# Substitutions in a minibinder against YtkD

The target is the nucleoside triphosphatase YtkD from Bacillaceae: MKQFIDQRGCQVRIVFGEEASLSPTAKHVWIVCRYQGKWLLTNHRKRGWEFPGGKVEERESAVEAAKREVYEETGARLEAVHYLGQYEVACQQETMYKNIYFATVKELQQKDDYLETAGPVLLESFPAAVAKDERFSFIMQDQVLPLVLAEIVRKGLLAE

The starting minibinder has 63 residues: SKRRTLQEDVIEVMEILAPPEQIKEIKKELYKPMPNFDGFMKLAKEVFDKNGYNFDDIADTAS

The two are predicted to dock like this:
Amino acid sequence: MKQFIDQRGCQVRIVFGEEASLSPTAKHVWIVCRYQGKWLLTNHRKRGWEFPGGKVEERESAVEAAKREVYEETGARLEAVHYLGQYEVACQQETMYKNIYFATVKELQQKDDYLETAGPVLLESFPAAVAKDERFSFIMQDQVLPLVLAEIVRKGLLAE
Amino acid sequence: SKRRTLQEDVIEVMEILAPPEQIKEIKKELYKPMPNFDGFMKLAKEVFDKNGYNFDDIADTAS
């Protein structure tokens, strides 16, 4: 388990593993997406560039929410979905739990409407100092991103 | 499955998160017949620090 303070001053806890959980009722998903050797993000209208995510709906599993959120925000249909673990964001007045997935993309379909986002962003590589890059959402600007990428590497999920 | 070394995992994470020019020296050290692991770790920490990342958190997770 790792712990740190995010850019907003919230306490973050993160755990990895197939059975890793901090809350059995985690209500959010966050999905690191890979498409044809590129990272697939979405351009959130308010927050900026980020990996897709959102709230799990009623009568919806976390995996179903992951597939739905990625499609809504990017037009991507997923091929493989790997549960990586879960993280907690505890602010003064609220605590949020997010299920973490790594997913490969089968196809990327252009849509007329991406709802809360301006659609997909494909990156061959991240720019230097993402934590200071105004294009990126604050969600991408703490230690969650590098810790999740390290777990993806450790599990060999980027091997061809 | 194949076991990966900490150094291999660290360099792969750096290749994702850091510009190629920042990791050239580190990659040269990694691929020597007799790598200097203390030197590698010091250079890796400097690259992570430059990019706003905590190397110790990454090294523990990558291993």

The site centers on a target helix carrying P146, L149, A150 and V153, flanked by W39 and the loop around F126. The binder covers this largely nonpolar surface with V13 and I16 from its first helix, L17 and Y53 from its loops, and I58 and T61 from its fourth helix. Target Q143 and K2 provide polar contacts.

Every structure and outcome here is computed, and none is measured in a lab. Each round compares a variant with the baseline, the best design so far.

## Round 1: N54L/D60H/A62S

Claim: this variant binds better than the baseline. Agree or disagree?

Prediction: Disagree; it binds worse. In the baseline, binder loop residue N54 makes a backbone hydrogen bond to target Q143, D60 forms a salt bridge with target K2, and A62 grazes target R154. The variant cannot be placed reliably. Losing the charge at 60 may contribute, though it is not tested alone.

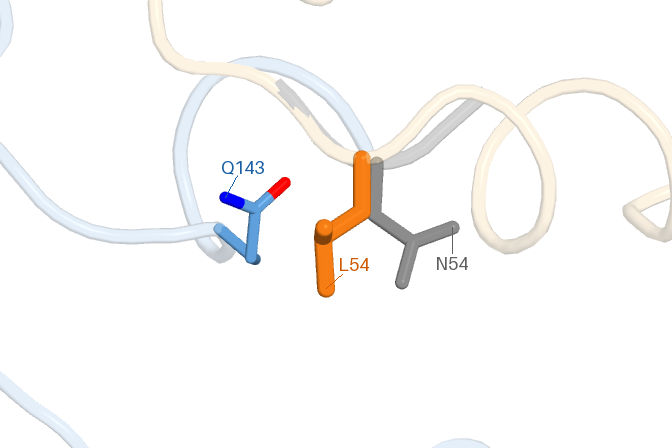
N54L beside target Q143, with the old side chain gray, the new one orange and target residues blue. In every panel, a dashed line is a polar contact in that particular model; some don't hold up in repeat predictions, and the text doesn't count them.

## Round 2: R4M/P19K/G52N

Does this set bring about stronger binding?

Prediction: No, binding weakens sharply. Binder R4 originally brushes target V153, P19 rests on target A128, and the G52 backbone bonds to target Q143. No dependable pose emerges afterward. Proline and glycine have unusual backbone preferences, so replacing them may disturb their loops.

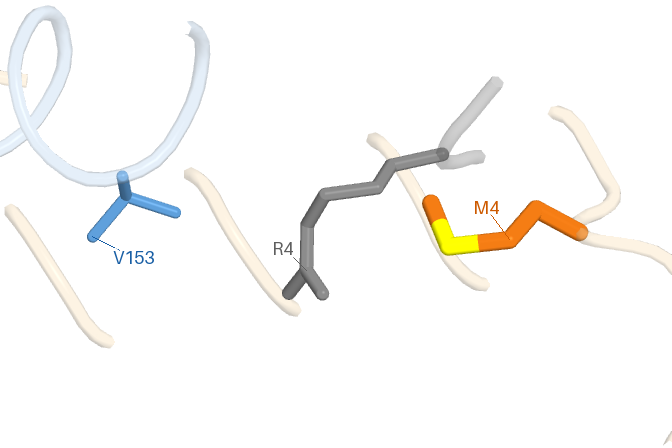
R4M near target V153, with the variant laid onto the earlier pose.

## Round 3: D9R

Is there any binding benefit from D9R?

Prediction: Yes, a large one. This first-helix position lies against target V153 before and after, while binder D57 and D60 gain packing against target K2. Arginine's longer, positive side chain may seat the binder better, although the local contacts do not explain so large a gain. D9R joins the baseline.

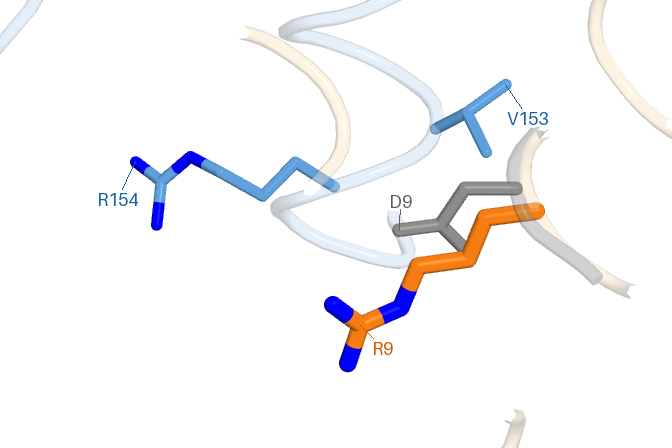
D9R with target V153 and R154.

## Round 4: T61V

Claim: T61V and the baseline bind about equally. True or false?

Prediction: True, about equally. Valine keeps threonine's contacts with target F16, A150 and E151 and also reaches target K2, which gains a salt bridge to binder D57. The two side chains are similar in shape, suggesting that the hydroxyl matters little. T61 stays.

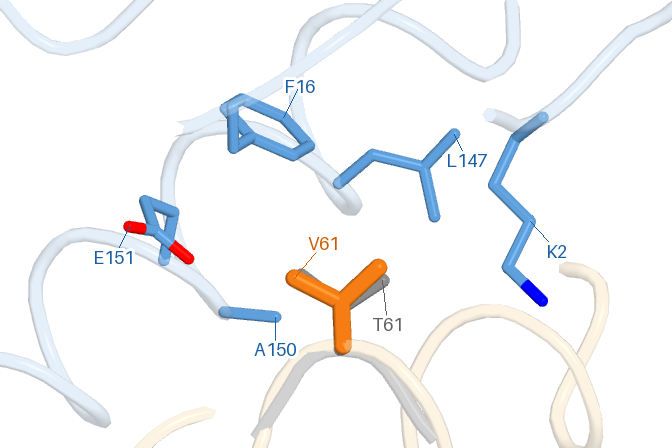
T61V among target K2, F16, A150 and E151.

## Round 5: I16A/S63V

Is this variant a poorer binder than the baseline?

Prediction: Yes, a poorer binder. Binder I16 nestles against target W39, F126 and L149 and shares a backbone hydrogen bond with F126. Alanine only skims those residues, while the binder's terminal position 63 grazes target R154 either way. Lost nonpolar packing is a plausible cause, but neither substitution is isolated.

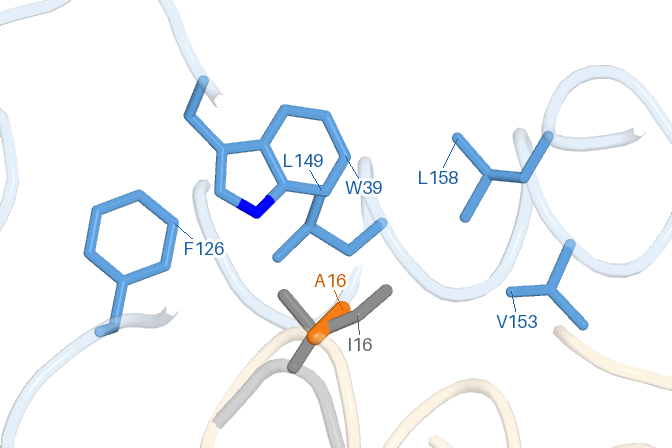
I16A facing target W39, F126 and L149.

## Round 6: E12K/D57A/I58Y

What happens to binding?

Prediction: Decline, and a steep one. Binder position 12 still meets target V153, but A57 trades packing against target K2 for a backbone hydrogen bond, and position 58 shifts from target P146 to A150. Binder R9 and D60 lose packing, and I16 loses its backbone bond. The bulky tyrosine may be nudging the interface out of place.

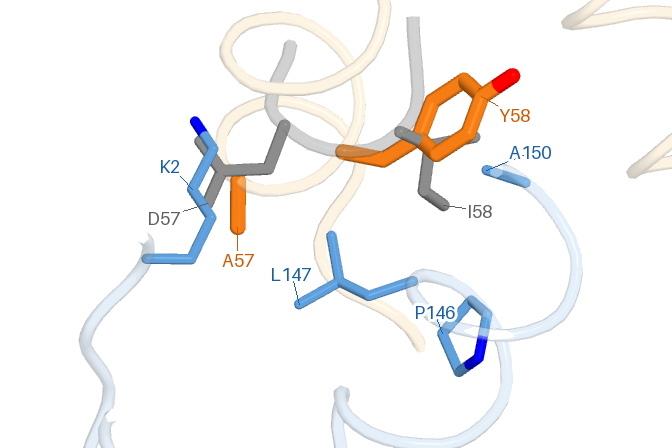
I58Y and D57A with target K2, P146, L147 and A150.

## Round 7: E8K/E12R

Claim: this pair makes a better binder. Agree or disagree?

Prediction: Agree, it binds better. On the first helix, position 8 has no lasting target contact, and R12 keeps touching target V153 while approaching the like-charged target R34. Binder R9 gains contact with target R154, and L17 with target F126, which may outweigh any repulsion. Both substitutions enter the baseline.

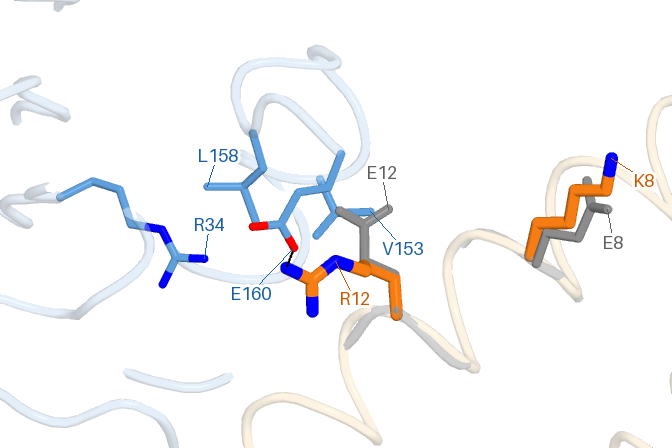
E12R and E8K with target R34, V153, L158 and E160.

## Round 8: N51M/D57I

Do these substitutions strengthen binding?

Prediction: No; binding matches the baseline. On the third helix, M51 gives up asparagine's hydrogen bond to the target A129 backbone and merely brushes A131. Binder I57 keeps target K2 and adds L147, so the loss and gain may cancel. Neither is kept.

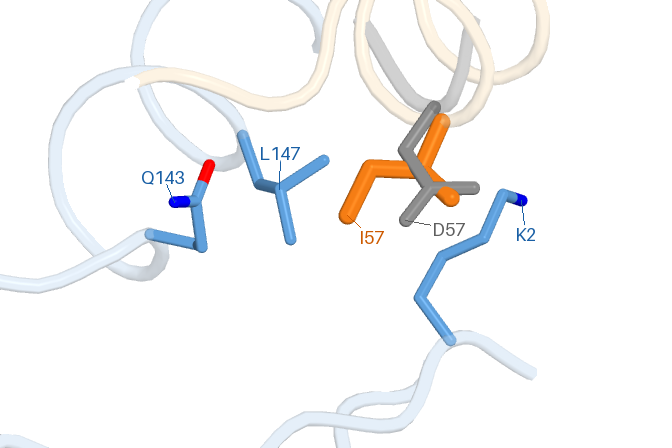
D57I beside target K2, Q143 and L147.

## Round 9: R9E

Does R9E offer any binding benefit?

Prediction: None; it is a serious liability. Glutamate still lies against target V153 and R154 and even forms a salt bridge with R154. Farther away, binder T61 loses target F16 and A150, and D57 moves from target K2 to L147. An attractive local charge pair apparently cannot make up for a changed fit elsewhere.

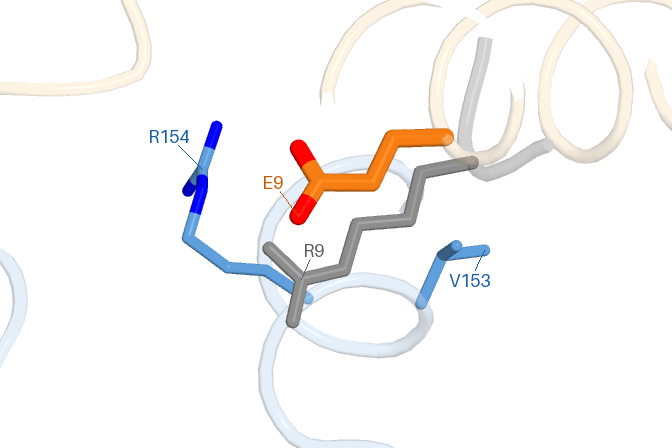
R9E with target V153 and R154.

## Round 10: I16D/S63D

Claim: this variant binds about as well as the baseline. True or false?

Prediction: False; it binds far worse, with no reliable pose. Binder S63 has only a glancing contact with target R154, whereas I16 sits among target W39, F126 and L149. Burying a charge among such residues is costly, making I16D the likelier cause.

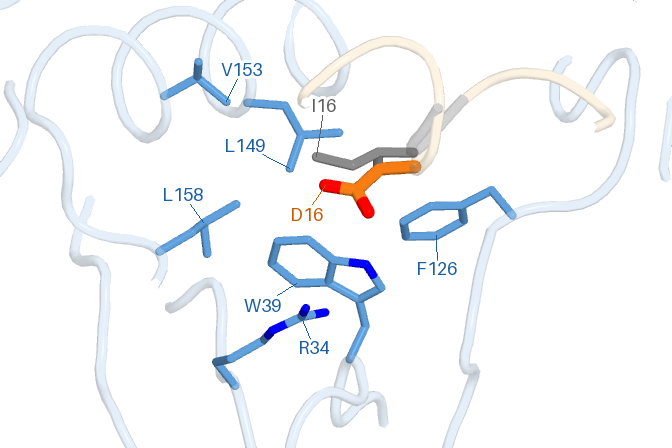
I16D near target W39, F126 and L149, overlaid on the earlier pose.

## Round 11: D49E

Does D49E make a poorer binder?

Prediction: No, an equivalent one. Neither acid at this third-helix position holds a target contact. Binder N51 loses its hydrogen bond to target A129 at no evident cost. The baseline is unchanged.

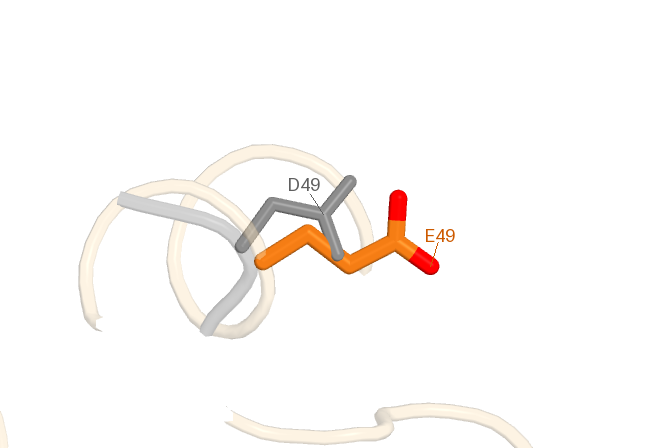
D49E, with no target residue close enough to draw.

## Round 12: R12E

Which word describes the effect on binding?

Prediction: None. Glutamate preserves the contact with target V153 and removes the like-charge pairing with target R34. Position 12 therefore seems to tolerate either charge. The baseline retains R12.

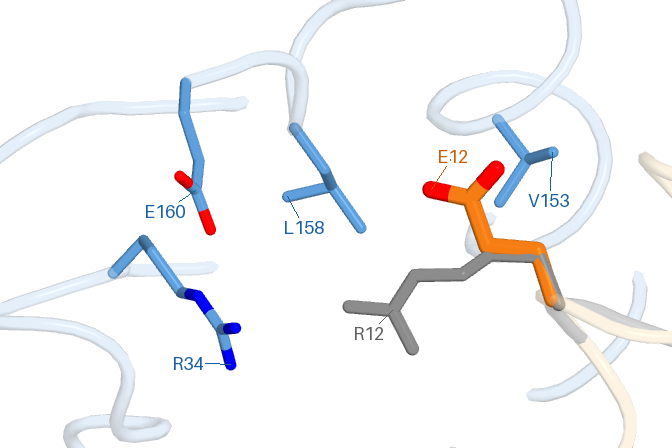
R12E near target R34 and V153.

## Round 13: I16A/N51Y/N54D

Claim: this variant outbinds the baseline. Agree or disagree?

Prediction: Disagree; it is about equal. This time binder A16 holds on to target W39 and the backbone bond with F126. Binder Y51 lies against target A128 and A129 in place of a hydrogen bond, and D54 keeps the backbone bond to target Q143. Binder V13 also reaches target L149, and R12 target L158. The added packing may compensate for the small alanine. Nothing is carried forward.

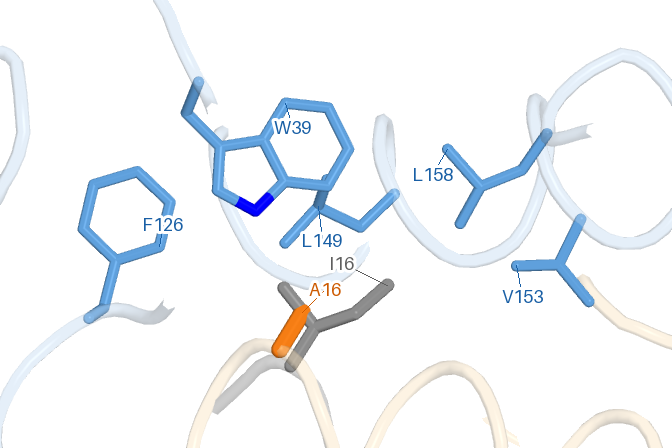
I16A with target W39, F126, L149 and L158.

## Round 14: R9P/I16M/Y53R

Does this combination produce stronger binding?

Prediction: No, binding weakens greatly. In the baseline, R9 meets target V153 and R154, I16 the patch around target W39, and Y53 target P146. The variant has no trustworthy placement. Proline may disrupt the first helix, methionine may fit differently, and arginine puts a charge against a nonpolar ring, but their effects cannot be separated.

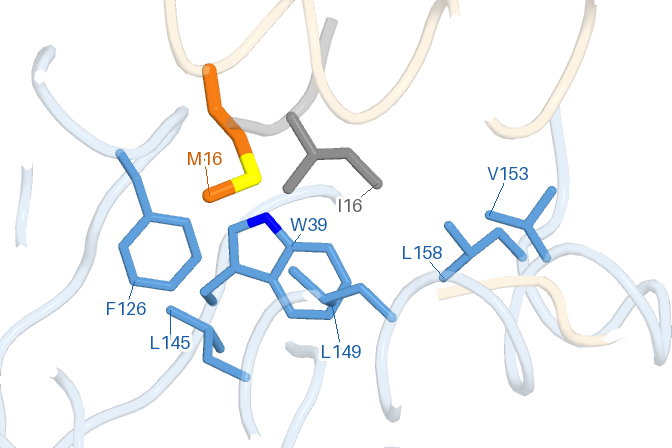
I16M near target W39, F126 and L149, superimposed on the earlier pose.

## Round 15: R9Y/S63D

Is any binding gained with this pair?

Prediction: None; it is a liability. Binder Y9 still contacts target V153 and R154, and D63, like serine, only grazes R154. Binder L17 loses target F126 and L145, and D60 loses packing against target K2. Bulk alone seems not to replace arginine, though S63D may contribute.

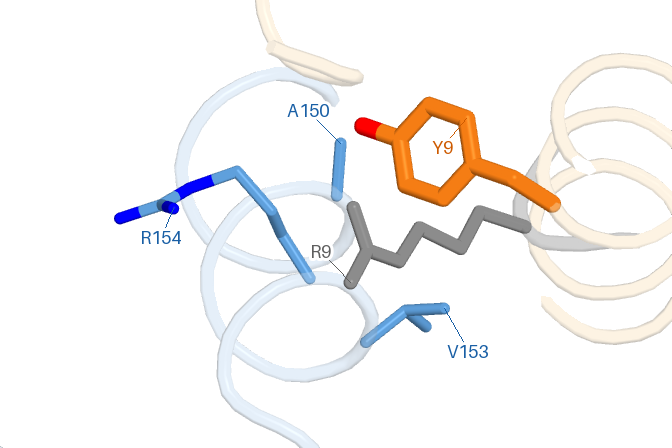
R9Y beside target A150, V153 and R154.

## Round 16: R12E/P33L/D49E

Claim: this variant and the baseline bind about equally. True or false?

Prediction: False; the variant binds better. Binder E12 stays against target V153, while positions 33 and 49 make no lasting target contact. Binder A18 gains a backbone hydrogen bond with target F126 and P19 meets target P127, although L17 loses target L145 and N51 its bond to target A129.

R12E and D49E are each neutral alone, which points to P33L or to the combination. Replacing proline in the second helix could improve the fold and adjust the interface indirectly. All three join the baseline.

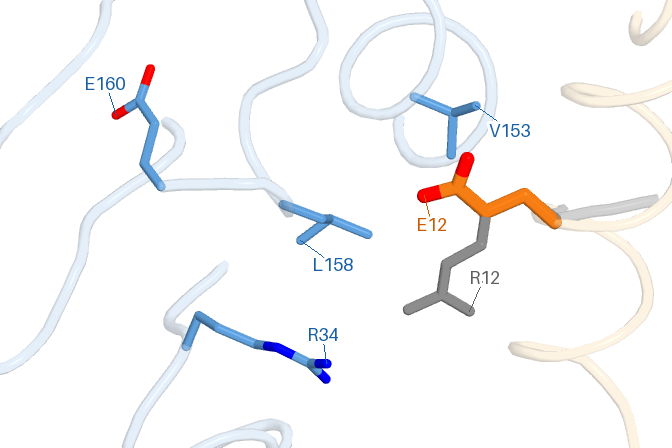
R12E with target R34, V153, L158 and E160.

## Round 17: L17M/D57M/A62L

Is this variant a weaker binder?

Prediction: No, an equivalent one. Binder M17 exchanges target F126 for L145. On the fourth helix, M57 extends beyond target K2 to F4, Q143 and L147, and L62 settles against target A150 and V153. The extra nonpolar contact brings no predicted gain, so the baseline stands.

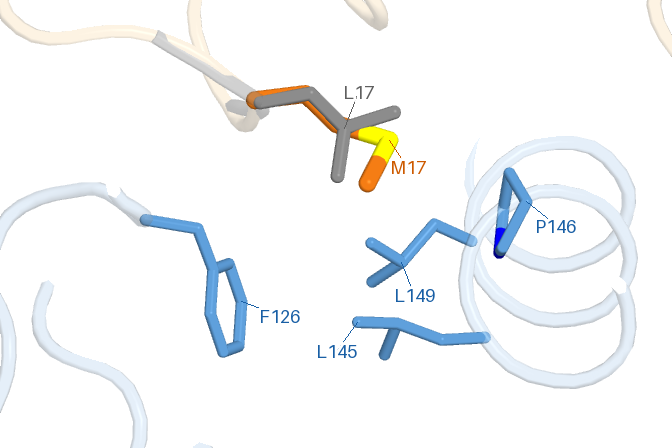
L17M among target F126, L145, P146 and L149.

## Round 18: R9E/N54S/D60P

What is the consequence for binding?

Prediction: Decline, by a wide margin. Binder E9 lacks arginine's hydrogen bond to the target R154 backbone, S54 scarcely reaches target Q143, and P60 forfeits the salt bridge with target K2. The backbone bonds to target F126 also disappear. R9E is damaging alone in round 9, and proline may additionally strain the fourth helix.

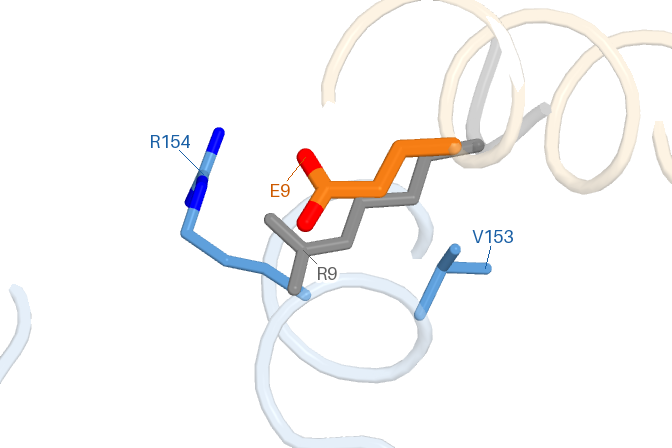
R9E beside target V153 and R154.

## The resulting design

The best design overall carries E8K/D9R/P33L/D49E: SKRRTLQKRVIEVMEILAPPEQIKEIKKELYKLMPNFDGFMKLAKEVFEKNGYNFDDIADTAS

It is predicted to bind far better than the start, and its interface is modelled with confidence.

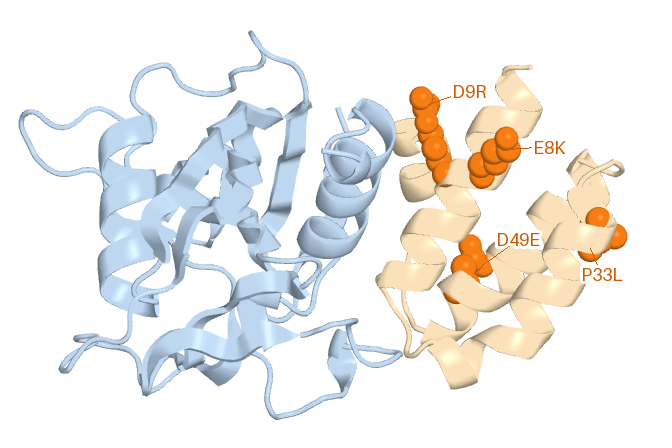
The final complex, with the target pale blue, the binder pale orange and side chains that differ from the start as orange spheres.

## What this target wants from a binder

The predictions favor arginine at binder position 9, against target V153 and R154. Beside it they favor nonpolar side chains: V13 against target A150 and V153, I16 against target W39, F126 and L149, and L17, Y53 and I58 around target P146. Threonine or valine suits position 61, and position 12 accepts either charge.

Around that core, the favored design bonds through its backbone to target F126 from positions 16 and 18, and to target Q143 from 52 and 54. An acid at 60 pairs with target K2.

The clearest thing to avoid is an acid at position 9. Combined substitutions also argue against a charge at 16 or 53, tyrosine at 58, proline in the contacting helices, and replacing P19 or G52. An added salt bridge or broader packing does not by itself improve predicted binding, so each is best judged by what happens across the whole interface.